# Substitutions in a minibinder against a bacterial putative addiction module antidote protein

The binder covers a largely helical surface of its target, a putative addiction module antidote protein from bacteria. Alanines, a tyrosine, an isoleucine and a leucine form a nonpolar patch, bordered by arginines, glutamates and small polar side chains. The 81-residue minibinder meets this surface with its first and third helices.

Target sequence: MNKRNPAASHEAEMIKDFRSRPRRAAAYLNAALEIACEQNDPSLLLSALATVARARGMSKVARDATLQRESLHRMLSKKGNPQWRSLFRVLRALDLRPRIDAA

Starting binder sequence: MSEEAERELENAVSELLEILERRWDRSGGSREDRRRIREEVLEEARERFERLAEKYGVARDAELYYRIFEFAVEELDRDRD

Folding the sequences together gives this model.
Amino acid sequence: MNKRNPAASHEAEMIKDFRSRPRRAAAYLNAALEIACEQNDPSLLLSALATVARARGMSKVARDATLQRESLHRMLSKKGNPQWRSLFRVLRALDLRPRIDAA
Amino acid sequence: MSEEAERELENAVSELLEILERRWDRSGGSREDRRRIREEVLEEARERFERLAEKYGVARDAELYYRIFEFAVEELDRDRD
């Protein structure tokens, strides 16, 4: 008798935790954005978005954002410089609503 | 900073947030328990980011990721009130 997919069970557990904890993803992204603003370094936000997107599935997020997976990967890399419209589609694919605060 | 170091710092943030929330969930949810657990996990996080800083030679970046973690914890704590 082989045990089926212990690795798949672990991955499914991680995905379920993320879906059941949508405020955790938002808290992480808001924290990254706060520090990115303080440091004047938008790459910190891009990296955090990449982490959240990987947790939800890069291929799924790319499809939901109407992007090729390779394009999504590049735009969220440390050297990425996404156009705002692309970034907005990614935020919507992640079910996020950005807000603006005064400094 | 190398891609490996960056990935390890990012993983640390997400793993520590999971640890924090699992401990909060098991604690019954009082503000005093949340505060005690927050203090414990923040200390564990500080130690972990210090080890990563030393291992990869990335002290400044590790400090930024610790601050990201700390800020996220503050937001999550407020959300549980």
């Amino acid at each position: 008798m082989n045990k089926r997919n212990p690795a798949a069970s672990h991955e499914a557990e991680m995905i379920k935790d993320f879906r059941s904890r949508p405020r955790r993803a938002a808290a992480y992204l808001n924290a990254a954005l706060e520090i990115a603003c303080e440091q004047n370094d938008p790459s910190l936000l891009l990296s955090a978005l990449a982490t959240v997107a990987r947790a939800r599935g890069m291929s799924k997020v790319a499809r939901d954002a109407t992007l090729q997976r390779e394009s999504l990967h590049r735009m969220l890399s440390k050297k990425g410089n996404p156009q705002w419209r692309s970034l907005f589609r990614v935020l919507r694919a992640l079910d996020l609503r950005p807000r603006i605060d005064a400094a | 900073m190398s891609e490996e170091a960056e990935r390890e710092l990012e993983n640390a943030v997400s793993e520590l947030l999971e640890i924090l929330e699992r401990r909060w969930d098991r604690s019954g949810g009082s503000r005093e328990d949340r505060r005690r657990i927050r203090e414990e996990v923040l200390e564990e996080a500080r130690e972990r980011f210090e080890r990563l800083a030393e291992k990869y030679g990335v002290a400044r970046d590790a400090e930024l990721y610790y601050r990201i973690f700390e800020f996220a914890v503050e937001e999550l704590d407020r959300d549980r009130d």

All structures and outcomes here are computed predictions of the interface, with no experiment behind them. Each variant is made from, and compared with, the best design so far, called the parent sequence. Substitutions are always in the binder.

## 1. Leu17Trp and Glu75Thr

Leu17 in helix 1 lies against target Arg24 and Tyr28, while Glu75 in helix 3 touches target Ala27 and hydrogen-bonds to Asn30. The variant shows a large predicted loss. Trp17 reaches the same partners, but Thr75 has no stable contact and the binder shifts. Either the bulky indole or the shortened side chain at 75 could be responsible.

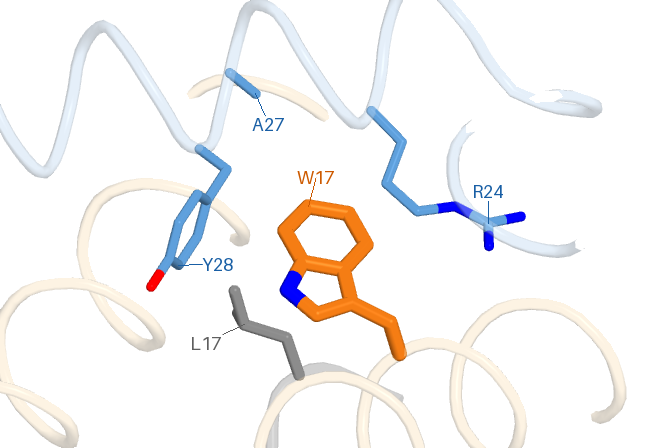
Leu17Trp, with the old side chain in gray, the new one in orange, and target Arg24, Ala27 and Tyr28 in blue. Throughout, dashed lines are the polar contacts of just the one model drawn; the text follows the consensus of the predictions, so the two can differ.

## 2. Ile68Val and Leu76Glu

In helix 3, Ile68 nestles among target Tyr28, Ala31, Ala32 and Ile35, and binder Leu76 rests on target Ala27. The calculation strongly disfavors this pair. It finds no reliable placement for the binder, so new contacts cannot be read. Trimming a central side chain and charging a nonpolar contact may both weaken the packing.

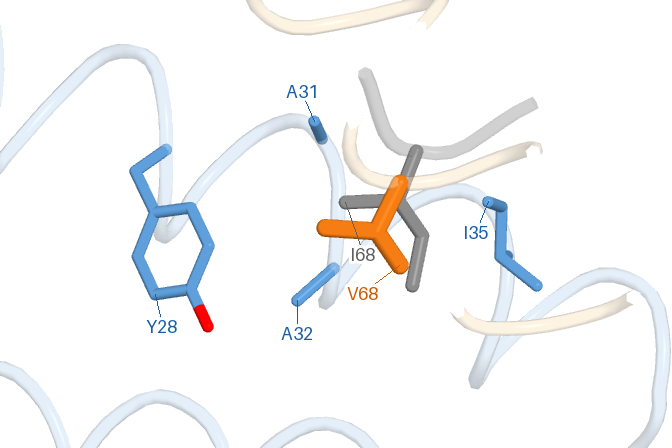
Ile68Val beside target Tyr28, Ala31, Ala32 and Ile35.

## 3. Glu18Asp and Leu76Ile

Glu18 in helix 1 leans on target Arg24, and binder Leu76 on target Ala27. This variant comes out behind in the prediction. Asp18 forms a salt bridge with Arg24 and Ile76 still touches Ala27, so the contacts do not explain the loss.

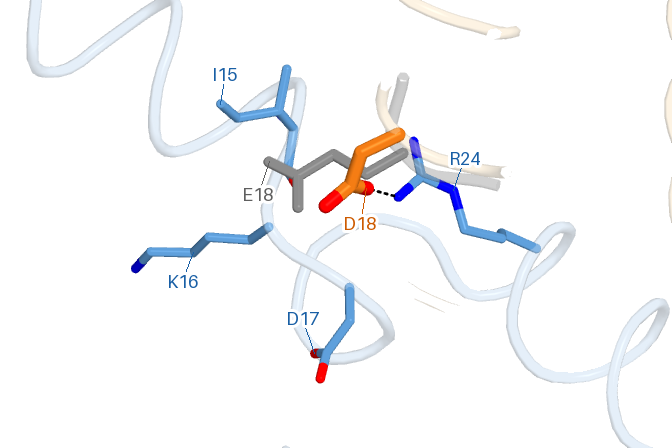
Glu18Asp with target Asp17 and Arg24.

## 4. Ala72Gln and Asp79Glu

Ala72 in helix 3 sits against target Ala27, while binder Asp79 only grazes target Arg23. Predicted affinity decreases sharply, and no dependable binding arrangement emerges. The likelier cause is glutamine crowding a place where the helices approach closely, though the two substitutions are not separated.

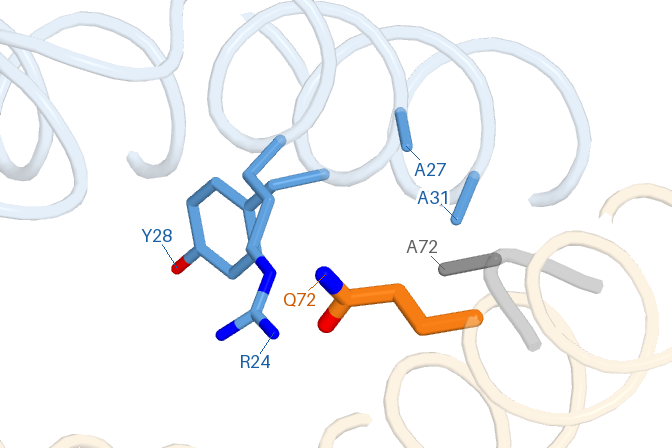
Ala72Gln among target Arg24, Ala27, Tyr28 and Ala31.

## 5. Arg22Asp and Phe71Ile

Arg22 in helix 1 hardly reaches target Glu13, and Phe71 in helix 3 covers target Ala31 and Glu34. The result is a predicted gain, and the variant becomes the parent sequence. Ile71 keeps both contacts and adds target Ile35, while Asp22 has no lasting partner. The branched side chain may fit the nonpolar patch better, although the charge reversal could also help near the target's arginines.

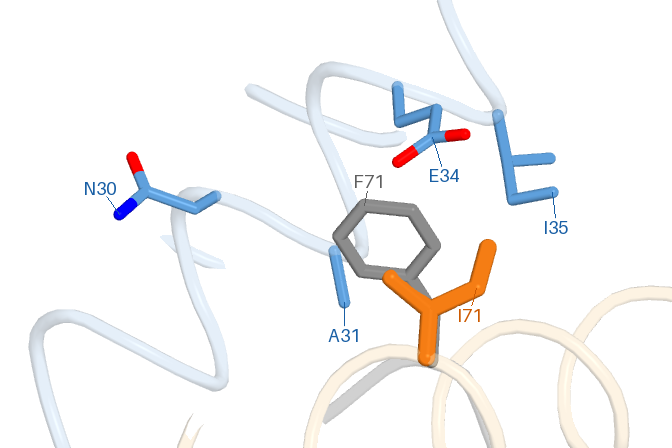
Phe71Ile with target Ala31, Glu34 and Ile35.

## 6. Glu10Pro and Leu76Ile

Glu10 in helix 1 hydrogen-bonds to target Thr51 and pairs with Arg54, and binder Leu76 now touches target Arg24 and Ala27. The prediction is essentially unchanged, so the parent sequence stays. Ile76 keeps both contacts, and Pro10 makes a backbone hydrogen bond to target Tyr28. Binder Asn11 gains a bond to Arg54 as binder Glu6 loses one to target Ser47, so the changes may cancel.

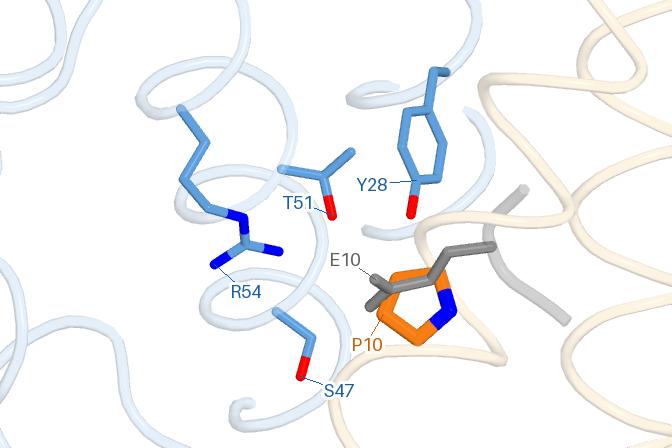
Glu10Pro near target Tyr28, Ser47, Thr51 and Arg54.

## 7. Glu10Phe and Glu75Gln

The substitutions replace Glu10, bonded to target Thr51 and Arg54, and Glu75, which meets target Ala27 and Asn30. The variant underperforms badly in silico. Gln75 preserves its contacts, and Phe10 lies against target Phe18, Tyr28 and Thr51. However, the salt bridge is gone, as are contacts elsewhere with target Gln39, Leu44 and Ser47. The ring may be wedging the surfaces apart.

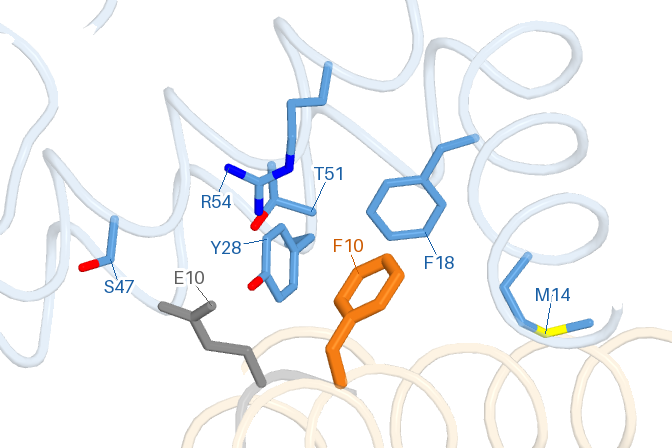
Glu10Phe with target Phe18, Tyr28, Thr51 and Arg54.

## 8. Ser14Tyr and Glu21Gly

In helix 1, Ser14 brushes target Phe18, and Glu21 forms salt bridges with target Arg21 and Arg24. A large predicted loss follows. Tyr14 reaches target Thr51 and Ala55, but both bridges vanish, and helix 3 loses contacts with target Leu44 and Arg24. The missing charge, glycine's low helix propensity and tyrosine's bulk are all plausible causes.

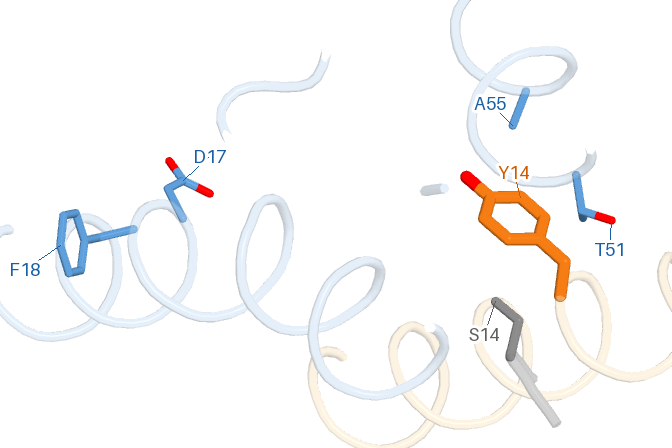
Ser14Tyr beside target Phe18, Thr51 and Ala55.

## 9. Ile68Leu and Asp79Glu

Binder Ile68 contacts target Tyr28, Ala31, Ala32 and Ile35, whereas binder Asp79 skims target Arg23. The variant is disfavored by the calculation. Both new residues keep the same neighbors, but binder Leu64 moves from target Gln39 to Leu44, and binder Ala72 leaves target Ala27. This suggests that the shape at position 68 helps seat helix 3.

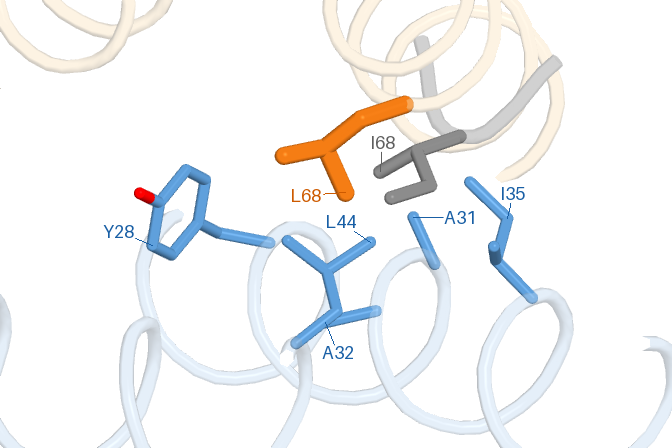
Ile68Leu among target Tyr28, Ala31, Ala32, Ile35 and Leu44.

## 10. Glu10Ser and Glu18Lys

Glu10 bonds to target Thr51 and Arg54, while binder Glu18 now sits near the like-charged target Asp17. Predicted affinity increases, and both substitutions are carried forward. Ser10 hydrogen-bonds to target Tyr28 and Thr51, and Lys18 lies along target Arg24. Binder Asn11 picks up Arg54, and the backbone of binder Met1 bonds to target Lys78. Serine may allow a closer fit, and lysine probably relieves the repulsion.

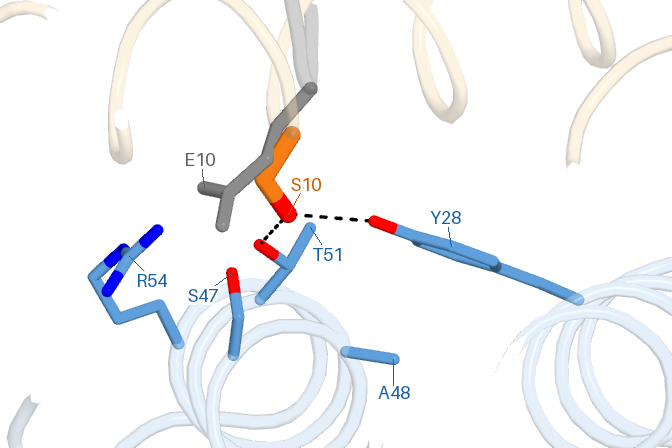
Glu10Ser with target Tyr28, Ser47, Thr51 and Arg54.

## 11. Glu6Lys and Ala72Asn

Glu6 in helix 1 hydrogen-bonds to target Ser47, and binder Ala72 faces target Ala27. This variant comes out far behind in the prediction, with no trustworthy docking geometry. The resemblance to variant 4 points to a larger polar residue at 72, though a contribution from Lys6 cannot be excluded.

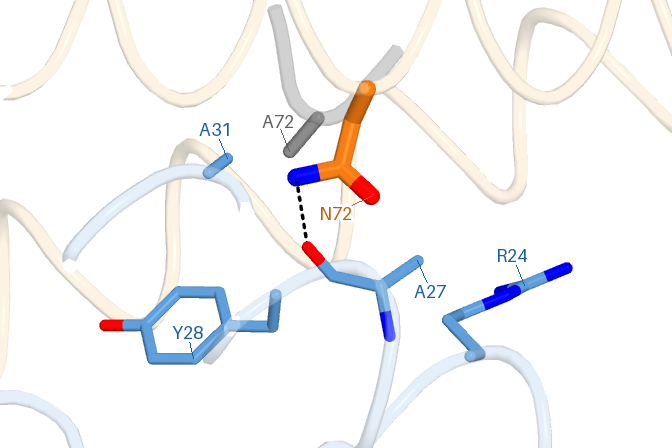
Ala72Asn beside target Arg24, Ala27, Tyr28 and Ala31.

## 12. Val13Ile and Glu21Asp

Val13 in helix 1 touches target Tyr28, and binder Glu21 pairs with target Arg24. The calculation puts the variant about level with the parent sequence, which is retained. Ile13 still meets Tyr28 and Asp21 keeps the salt bridge, so a shorter acid seems adequate. Binder Ser10 loses its bonds to target Tyr28 and Thr51 without an evident net cost.

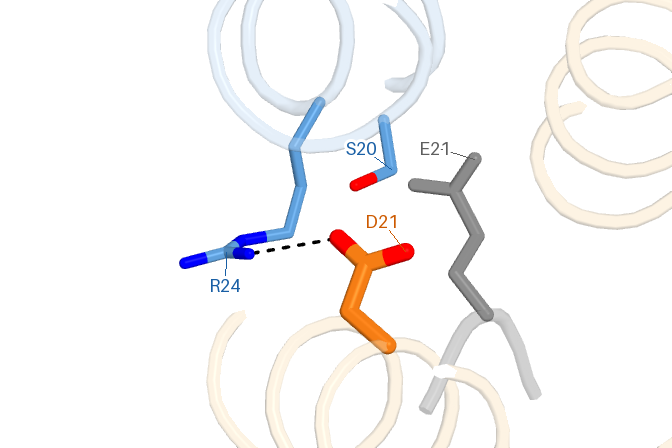
Glu21Asp with target Ser20 and Arg24.

## 13. Arg60Glu and Arg67Ala

In helix 3, Arg60 hydrogen-bonds to target Gln39, while Arg67 lies across target Ile35 and pairs with Glu38. The variant underperforms in silico. Glu60 finds no consistent partner, and Ala67 scarcely reaches Ile35. This acidic and polar edge of the target appears to suit long, positive side chains.

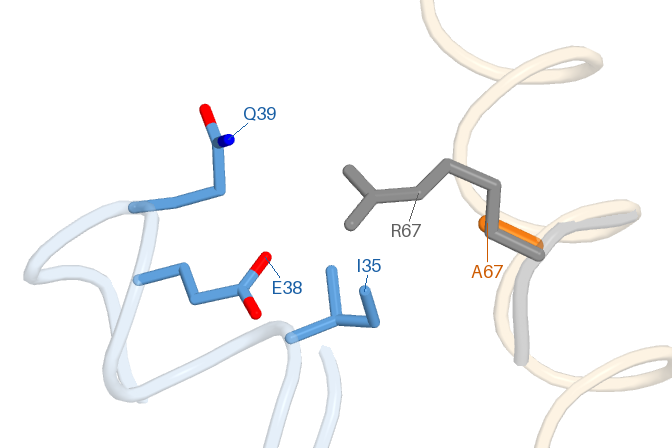
Arg67Ala near target Ile35, Glu38 and Gln39.

## 14. Ser14Ala and Lys18Phe

Ser14 has only glancing contact with target Tyr28 and Thr51, and binder Lys18 rests on target Arg24. There is little predicted change, and neither substitution is kept. Ala14 meets target Phe18, and the binder's new phenylalanine covers target Asp17 and Arg24. The added packing may be offset by the lost bond between binder Met1 and target Lys78.

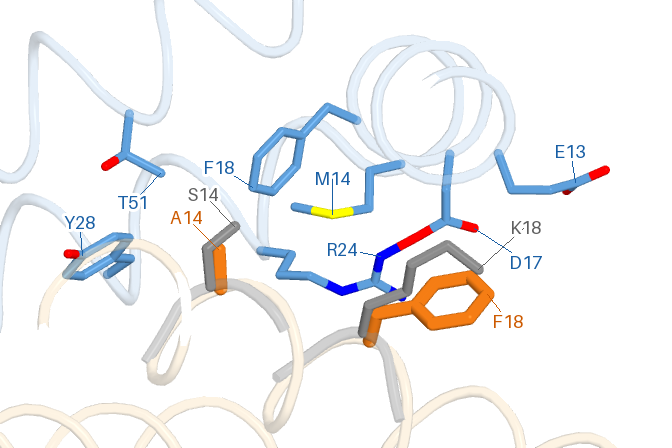
Lys18Phe and Ser14Ala with target Asp17, Phe18, Arg24 and Tyr28.

## 15. Tyr65His and Ala72Val

Tyr65 in helix 3 touches target Leu44 and hydrogen-bonds to Ser47, while binder Ala72 contacts target Ala27. Predicted affinity decreases. His65 loses the bond and most of the packing, Val72 extends to target Tyr28, and binder Ser10 loses its bonds to that tyrosine. Histidine may be too short, and valine may nudge Tyr28 out of place.

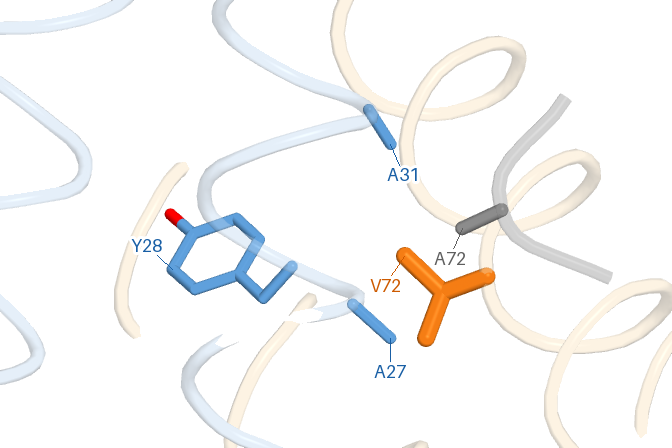
Ala72Val beside target Ala27, Tyr28 and Ala31.

## 16. Glu6Arg and Asn11Asp

In helix 1, Glu6 hydrogen-bonds to target Ser47, and Asn11 to target Arg54. The variant outperforms the parent sequence in silico and replaces it. Arg6 bonds to the backbone of target Ser43, Leu76 and Ser77, and to the Ser43 side chain. Asp11 forms a salt bridge with Arg54 and bonds to target Thr51, while binder Glu3 engages target Ser77 and Lys78. Arginine's reach and multiple donors probably suit this loop edge, and the new charge pair may contribute too.

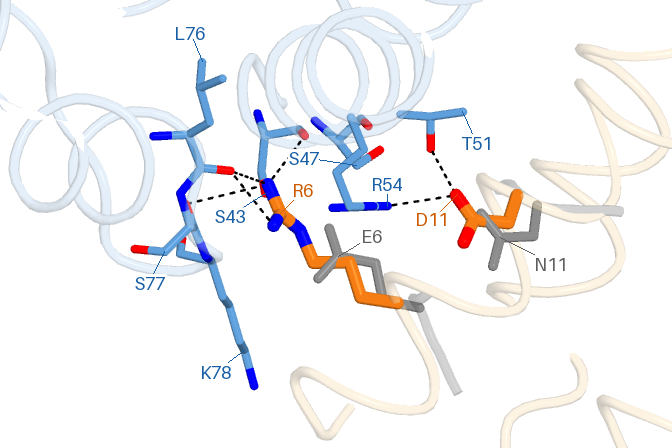
Glu6Arg and Asn11Asp with target Ser43, Thr51, Arg54, Leu76, Ser77 and Lys78.

## 17. Arg7Trp and Ser10His

Arg7 in helix 1 lies against target Arg54, and binder Ser10 bonds to target Tyr28, Thr51 and the Ser47 backbone. The outcome is a predicted loss. Trp7 covers target Ala50 and Arg54. His10 keeps a bond to Tyr28 but only presses against Ser47, Ala48 and Thr51, and binder Glu3 leaves the target loop. Added bulk at either position may displace the start of helix 1.

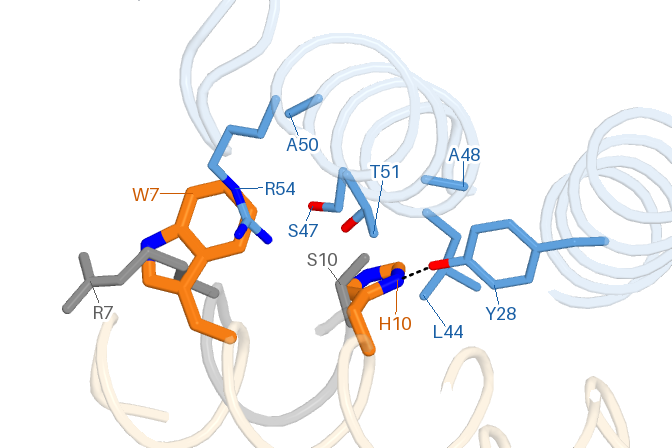
Ser10His and Arg7Trp near target Tyr28, Ser47, Ala50, Thr51 and Arg54.

## 18. Ser10His and Glu21Val

Ser10 links target Tyr28, Ser47 and Thr51, and binder Glu21 holds its salt bridge with target Arg24. The calculation disfavors the variant. His10 again gives up the bonds to Ser47 and Thr51, binder Glu3 loses its bond to the loop, and Val21 touches Arg24 without pairing charges. The repeated pattern suggests that histidine fits poorly, although the lost salt bridge may also count.

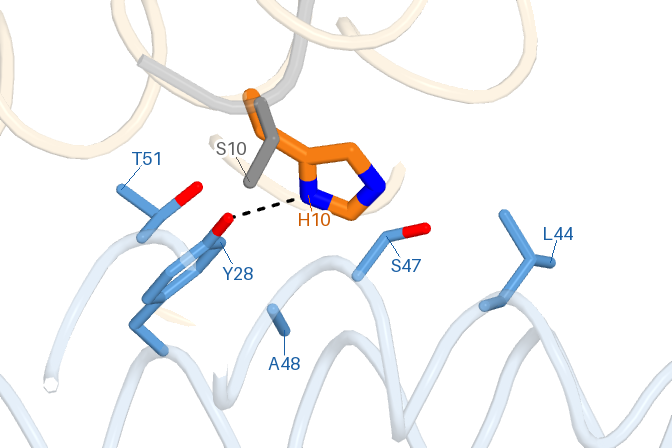
Ser10His among target Tyr28, Ser47, Ala48 and Thr51.

## The final design and what the target wants

The best design is variant 16, which comes out far ahead of the start in the prediction and has a confidently modelled interface. It carries Glu6Arg, Glu10Ser, Asn11Asp, Glu18Lys, Arg22Asp and Phe71Ile.

Final binder sequence: MSEEARRELSDAVSELLKILEDRWDRSGGSREDRRRIREEVLEEARERFERLAEKYGVARDAELYYRIFEIAVEELDRDRD

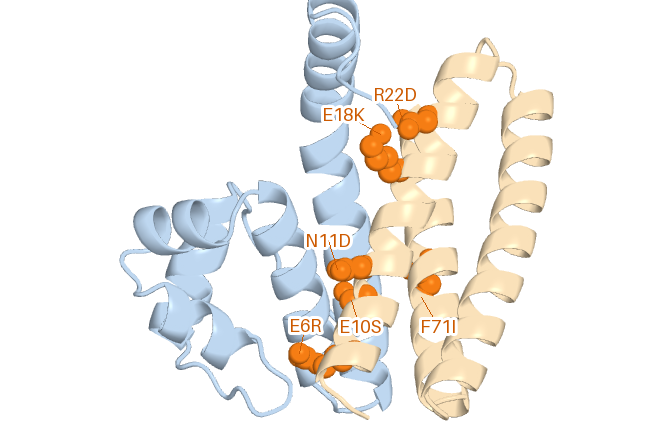
The final complex, with the target in pale blue, the binder in pale orange, and side chains that differ from the start as orange spheres.

Because the substitutions come in pairs, preferences at single positions are inferences. On binder helix 3, the predictions favor compact nonpolar residues over the target patch from Ala27 to Ile35: isoleucine at 68 and 71, alanine at 72 and leucine at 76. Around them, they favor keeping binder Tyr65 against target Leu44 and Ser47, and binder arginines facing target Glu38 and Gln39.

On helix 1, binder Val13 and Leu17 cover target Tyr28, and the predictions favor polar partners on either side. These are arginine at 6 for the target backbone near Ser77, a small serine at 10, and acids at 11 and 21 for target Arg54 and Arg24. Position 18 appears more permissive, accepting lysine or phenylalanine.

The predictions disfavor variants that enlarge binder Ala72, reshape Ile68, place aromatic rings at 10, 14 or 17, remove the acid at 21, or strip away the arginines at 60 and 67.